Interviewer: The target is an actinomycete pyridoxamine 5'-phosphate oxidase N-terminal domain-containing protein: MGIPLADRQELLSQPLIAALSVSREDGRGPLTVPIWYDYTPGGEAWFVTGKDSLKAKLIKAAGRCTLMVERLDPTVRYVSVEGPVRIADAAEGDMEAMARRYLPPEAVGPYLAEAANYPPEVTIRLTPENWLSADLGAL

The starting nanobody is: QLQLVESGGGLVQAGGSMRLSCAASRNIFVYDVGWHRQAPGKQRELVAKIVLGSTDYADSVKGRFTISRDNTKNTVYLQMNSLKVEDTAVYYCAARPLNYERVYWGQGTQVTVSS

Predicted structure:
């Protein structure tokens, strides 16, 4: 359904800003926030967040989350992927790999220096199980 | 916590120039930094922003205002030229780290443009 798997994987592999969505236990609509992530076709999608953040707590409780990305050029296209997660303390180099994906080279060092002031972080790995996608054509 | 202190405001005649400074308590190279203003009875509006090497301006100030920064002094500037009475407002500096949700605000500096 939607666009071909290879095209979904290709879009998700781009350093886009994802919408992270995770269900709540309190009857409210899901938490939905922007996030940096990485993805290699055929593998897991992963991101880093604070160990004690609301994101991490809700994801741990739900055991699953959704990532959605979109682009507007050359055509309007979106991909949403949902599935189970595994959570581990952030490995040495996870923050650097993420920064290099999204930032120009000269900003990586300063970003990591600033991030050293953040509370402890976890790496969350999403296994893509369920996909939604569409290409809506040129704007 | 990041502290932001604006300075350089005051009274200036229409057509004049003024430079505002936003001094940060630590390096803000990887912050999204903006100047906002709030005129009496109006909503706060973004005037100019700078992120890494990119700048952007509200239409009402384009060509008259310039945002810049000096990373060695942890300071962001707003150069305001050809000032109009309509530019009268409290000007606020705001900064947000890239890929992070916390926004830090300064206390504001008054700019008054008289005819």
């Amino acid at each position: 359904m939607g666009i071909p798997l290879a095209d979904r994987q290709e879009l998700l592999s781009q350093p886009l800003i994802a919408a992270l969505s995770v269900s709540r236990e309190d009857g409210r609509g899901p938490l939905t926030v922007p996030i940096w992530y990485d993805y290699t076709p055929g593998g897991e999608a992963w991101f880093v967040t604070g160990k004690d953040s609301l994101k991490a707590k809700l994801i741990k409780a739900a055991g699953r989350c959704t990532l959605m990305v979109e682009r507007l050029d050359p055509t309007v296209r979106y991909v949403s992927v949902e599935g189970p997660v595994r959570i581990a303390d952030a490995a040495e180099g996870d923050m650097e790999a993420m920064a290099r994906r999204y930032l120009p080279p000269e900003a990586v060092g300063p970003y990591l220096a600033e991030a050293a002031n953040y509370p402890p972080e976890v790496t969350i790995r999403l296994t893509p199980e369920n996909w939604l996608s569409a290409d809506l054509g040129a704007l | 916590q990041l502290q932001l202190v604006e300075s350089g405001g005051g009274l200036v005649q229409a057509g004049g120039s003024m430079r505002l400074s936003c001094a940060a308590s630590r390096n803000i190279f990887v912050y999204d930094v903006g100047w906002h203003r709030q005129a009496p009875g109006k909503q706060r509006e973004l005037v100019a922003k700078i992120v890494l090497g990119s700048t952007d301006y509200a239409d009402s100030v384009k060509g008259r205002f310039t945002i810049s920064r000096d990373n060695t002094k942890n300071t962001v500037y707003l150069q305001m030229n050809s000032l109009k009475v309509e530019d009268t407002a409290v000007y606020y500096c705001a900064a947000r780290p890239l890929n992070y949700e916390r926004v830090y605000w300064g206390q504001g500096t008054q700019v008054t443009v008289s005819s």

Where do they meet?

Designer: All structures and outcomes here are computed, with no experimental check. Numbering runs sequentially along each chain, not by an antibody scheme. The binder's CDR1 lies along the target's helical stretch around P110, Y111 and E114, and CDR2 touches target P104. CDR3 reaches target W36 and Y118 and forms a salt bridge with K55.

Interviewer: What happens with L98→Y/Y100→I in the binder?

Designer: In CDR3, L98 grazes target L103, Y111 and Y118, while Y100 rests against Y118. Computed binding goes down sharply. The candidate has no reliable placement, so neither substitution can be singled out.

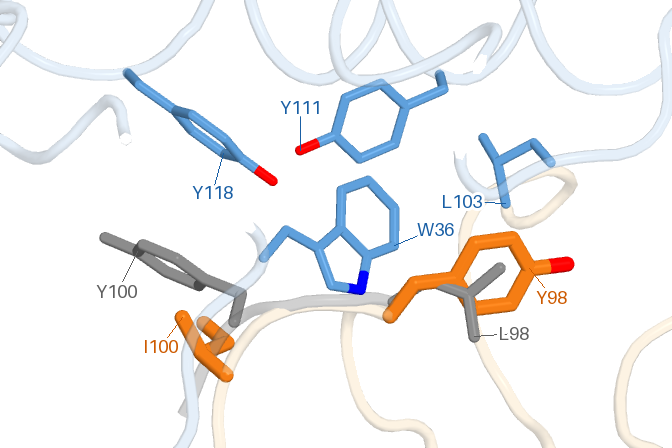
L98→Y/Y100→I is overlaid on the earlier pose, with old side chains gray, new ones orange, and target W36, L103, Y111 and Y118 blue. Each close-up shows one of several predicted models, with close polar atoms joined by dashes; the description keeps to bonds found in a majority of the models.

Interviewer: And N99→V/Y100→V?

Designer: Binder N99 lies against target W36, and Y100 against Y118. The predicted loss is large, with no dependable pose. Two short, branched side chains may suit this loop poorly.

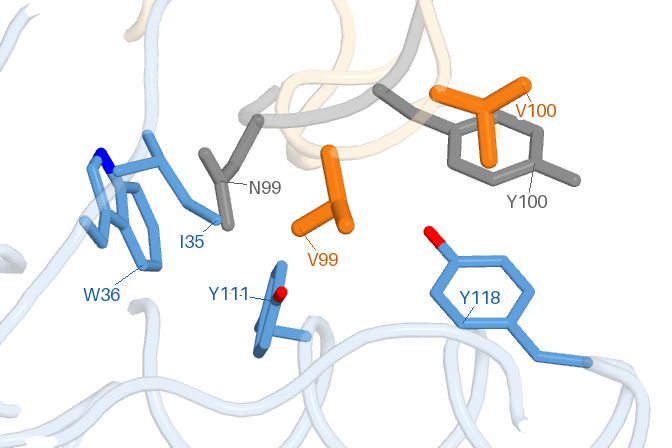
N99→V/Y100→V is overlaid on the earlier pose beside target I35, W36, Y111 and Y118.

Interviewer: What about Y31→K/N99→L?

Designer: Y31 in CDR1 hydrogen-bonds to target E114, and N99 touches W36. This is expected to be a much weaker binder. Lysine could in principle pair with glutamate, but the pose is too uncertain to interpret. The start remains the running best.

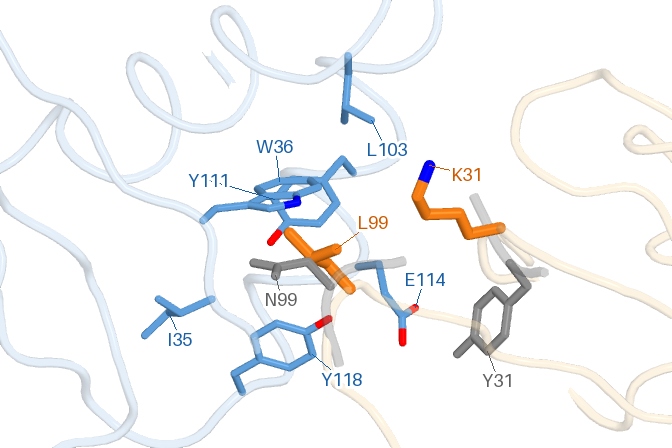
Y31→K/N99→L is overlaid on the earlier pose near target W36, Y111, E114 and Y118.

Interviewer: How does P97→M/L98→F fare?

Designer: Both CDR3 residues only brush the target, P97 at Y118 and L98 at L103, Y111 and Y118. The pair is predicted to boost binding and becomes the running best. M97 nestles against target Y111, E114, A115 and Y118. F98 meets W36, L103 and Y111, with a backbone hydrogen bond to Y111. Binder Y31 and Y100 gain hydrogen bonds to target Y118 and E121 respectively, V30 trades A107 for E114, and L52 leaves P104. Larger nonpolar side chains probably fill underused space.

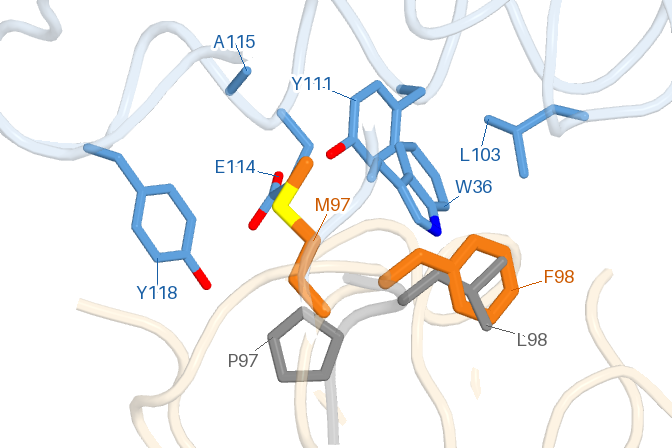
P97→M/L98→F is shown with target W36, L103, Y111, E114, A115 and Y118.

Interviewer: What does F98→S/Y104→L do?

Designer: Binder F98 contacts target W36, L103 and Y111, and binder Y104 leans on Y118. The substitutions are predicted to weaken binding greatly. No trustworthy pose emerges, though removing two rings may strip away too much nonpolar contact.

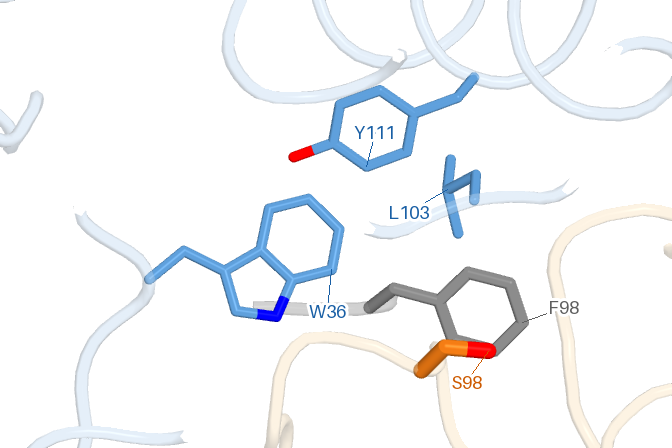
F98→S is shown beside target W36, L103 and Y111.

Interviewer: And R26→N/N99→M?

Designer: R26 in CDR1 touches target N117 and forms a salt bridge with E114, while N99 now hydrogen-bonds to the backbone of W36. Computed binding goes down steeply. N26 hydrogen-bonds to E114, and M99 spreads over target P34, I35 and W36. That apparently cannot replace the charge pair and backbone bond. Binder Y31 also loses its bond to target Y118.

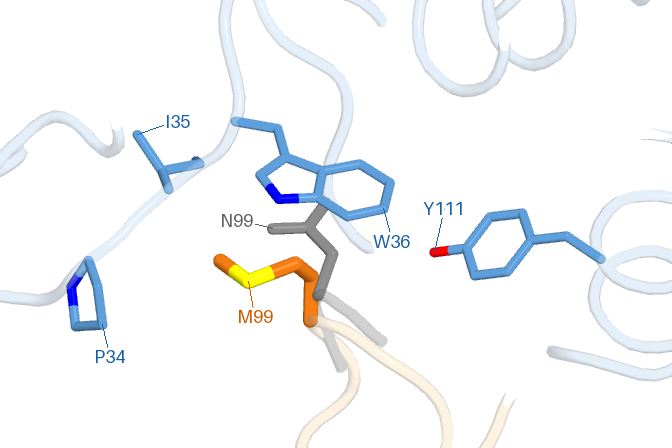
N99→M appears with target P34, I35, W36 and Y111.

Interviewer: What comes of Y100→H/R102→Q?

Designer: Binder Y100 touches target Y111 and Y118 and hydrogen-bonds to E121, while R102, also in CDR3, has no lasting contact. Predicted binding is about unchanged, so the running best stays. H100 retains only the Y118 contact, suggesting that a ring there matters more than the E121 bond.

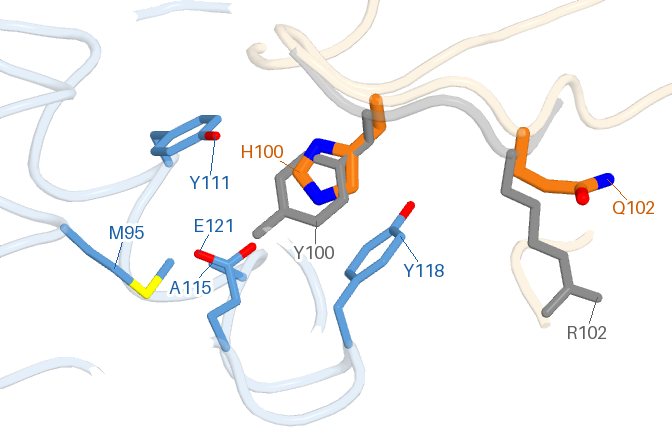
Y100→H/R102→Q appears with target M95, Y111, A115, Y118 and E121.

Interviewer: How about F98→L/R102→Q?

Designer: Binder F98 sits against target W36, L103 and Y111, and R102 has no steady partner. This brings a predicted gain, and both substitutions carry forward. The restored leucine keeps the W36 contact and the backbone bond to Y111, while Q102 stays unengaged. The contacts don't explain the gain, but it hints that the earlier one owed more to position 97.

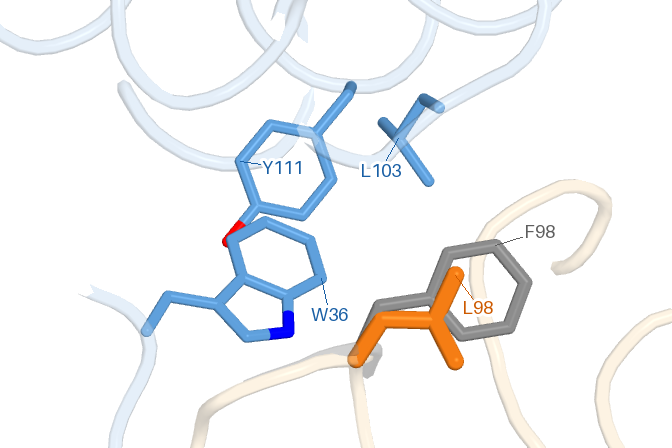
F98→L is drawn with target W36, L103 and Y111.

Interviewer: And F29→L/M97→F?

Designer: F29 in CDR1 covers target E106, A107 and P110, and M97 meets Y111, E114, A115 and Y118. The candidate is expected to be a stronger binder and becomes the running best. L29 touches only P110, while F97 keeps methionine's partners. A rigid ring may fit well beside the target's tyrosines, though either substitution could be responsible.

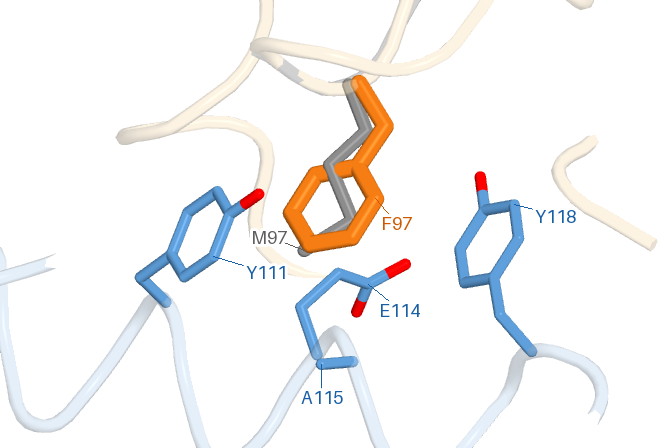
M97→F is drawn among target Y111, E114, A115 and Y118.

Interviewer: What happens with Y31→E/E101→K?

Designer: Binder Y31 hydrogen-bonds to target E114 and Y118, and E101 in CDR3 pairs with K55. The pair is predicted to diminish binding severely, leaving no reliable pose. Repulsion is plausible, since each substitution would bring like charges together.

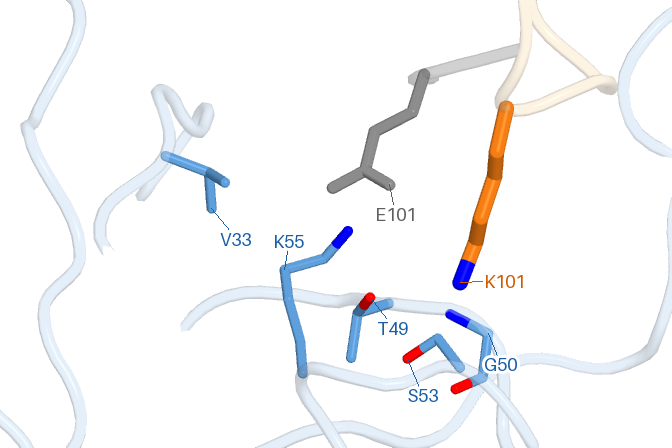
E101→K is overlaid on the earlier pose near target V33, T49, G50, S53 and K55.

Interviewer: What about V30→L/N99→R?

Designer: V30 in CDR1 contacts target P110, Y111 and E114, and N99 bonds to the W36 backbone. There is a large predicted loss. R99 gains a salt bridge with target E121 and a hydrogen bond to Y111, but gives up the backbone bond. L30 loses E114, binder L98 loses W36 and Y111, and L52 loses the P104 contact it has regained. The added bulk may displace neighbours.

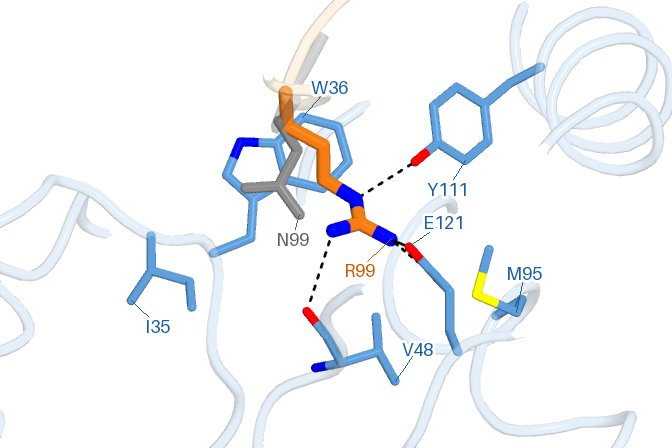
N99→R is shown with target I35, W36, V48, M95, Y111 and E121.

Interviewer: And L52→Y/Y100→L?

Designer: L52 in CDR2 touches target P104, while Y100 meets Y118 and bonds to E121. Computed binding goes far down. Y52 adds contact with target E106 and A107, including a hydrogen bond to E106, and L100 keeps only Y118. Histidine also loses the E121 bond yet seems tolerated, so the missing ring or the bulkier residue 52 is a likelier cause.

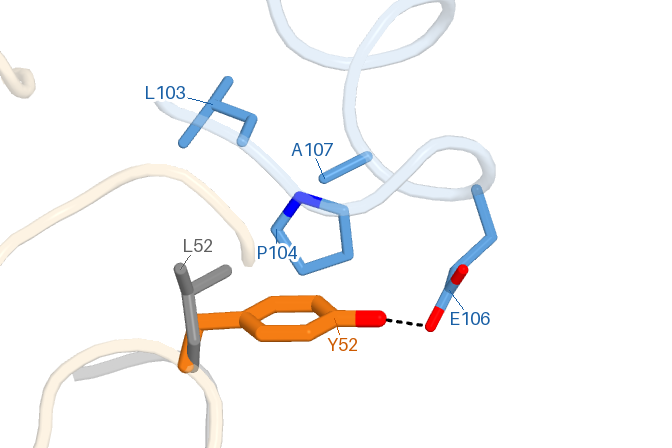
L52→Y appears beside target L103, P104, E106 and A107.

Interviewer: How does N27→R/F97→N fare?

Designer: N27 in CDR1 skims target E114, whereas F97 lies against Y111, E114, A115 and Y118. A far weaker binder is expected, and its placement is uncertain. A small polar amide probably covers that partly aromatic patch poorly.

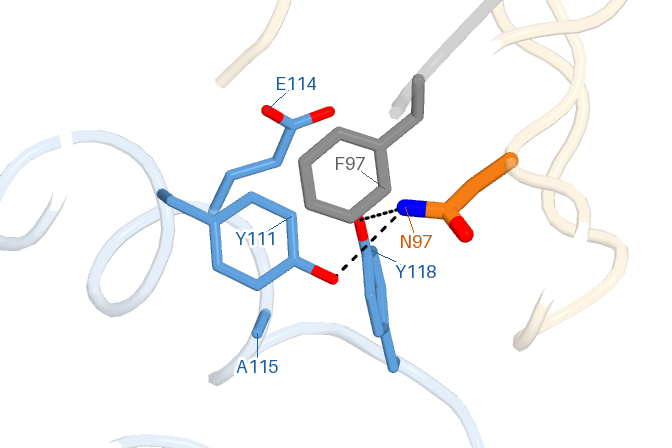
F97→N is shown with target Y111, E114, A115 and Y118.

Interviewer: What does D32→P/F97→M do?

Designer: D32 in CDR1 has no stable target contact, and F97 occupies that same patch. This is predicted to weaken binding greatly, with no dependable pose. Methionine serves at 97 in earlier running bests, so I suspect proline distorts the backbone supporting CDR1.

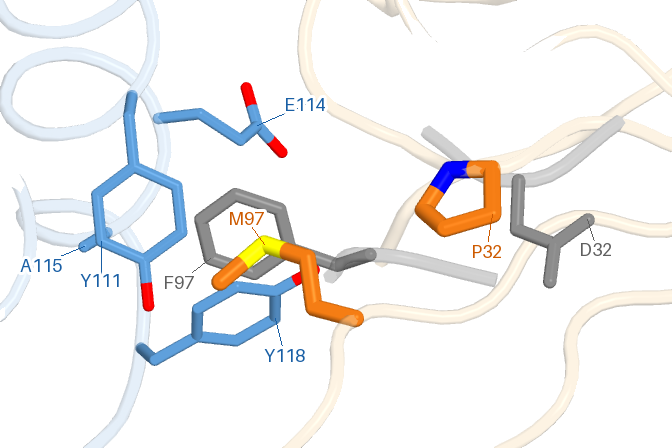
D32→P/F97→M is drawn with target Y111, E114, A115 and Y118.

Interviewer: And G53→D/S54→R?

Designer: Neither CDR2 residue engages the target consistently. Computed binding stays roughly level, and the running best is kept. The new side chains find no steady partners either, which probably explains why.

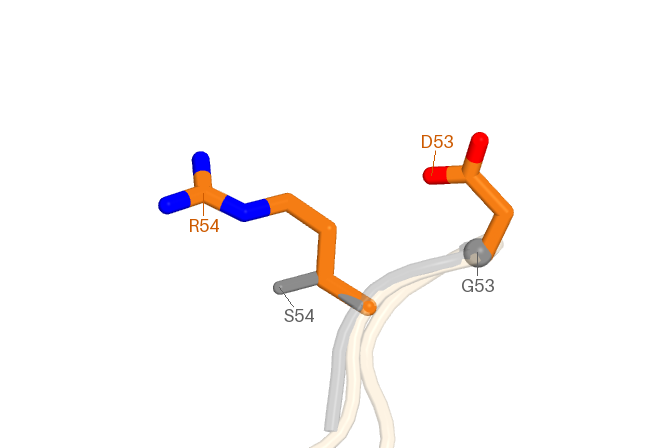
G53→D/S54→R is shown with no target residue near enough to draw.

Interviewer: Which design is best overall?

Designer: It carries F29→L/P97→F/R102→Q, has a confidently modelled interface and is expected to be a much stronger binder than the start: QLQLVESGGGLVQAGGSMRLSCAASRNILVYDVGWHRQAPGKQRELVAKIVLGSTDYADSVKGRFTISRDNTKNTVYLQMNSLKVEDTAVYYCAARFLNYEQVYWGQGTQVTVSS

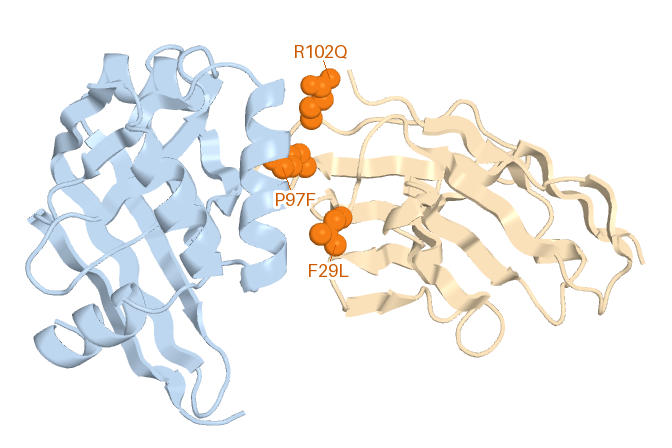
The whole complex shows the target in pale blue, the binder in pale orange and side chains that differ from the start as orange spheres.

Interviewer: What does this target want from a binder?

Designer: The substitutions come in pairs, so preferences at single positions are inferences. The predictions favor a large nonpolar residue at binder 97, against target Y111, E114, A115 and Y118. Beside it, leucine suffices at 98, asparagine at 99 bonds to the backbone of target W36, and a ring at 100 meets Y118. They also favor keeping binder E101 opposite target K55, R26 and Y31 opposite E114, and modest nonpolar residues at 29, 30 and 52 along target P110 and P104.

They disfavor like charges facing K55 or E114, small polar residues at 97 or 98, proline at 32, and new contacts bought at the cost of N99's hydrogen bond.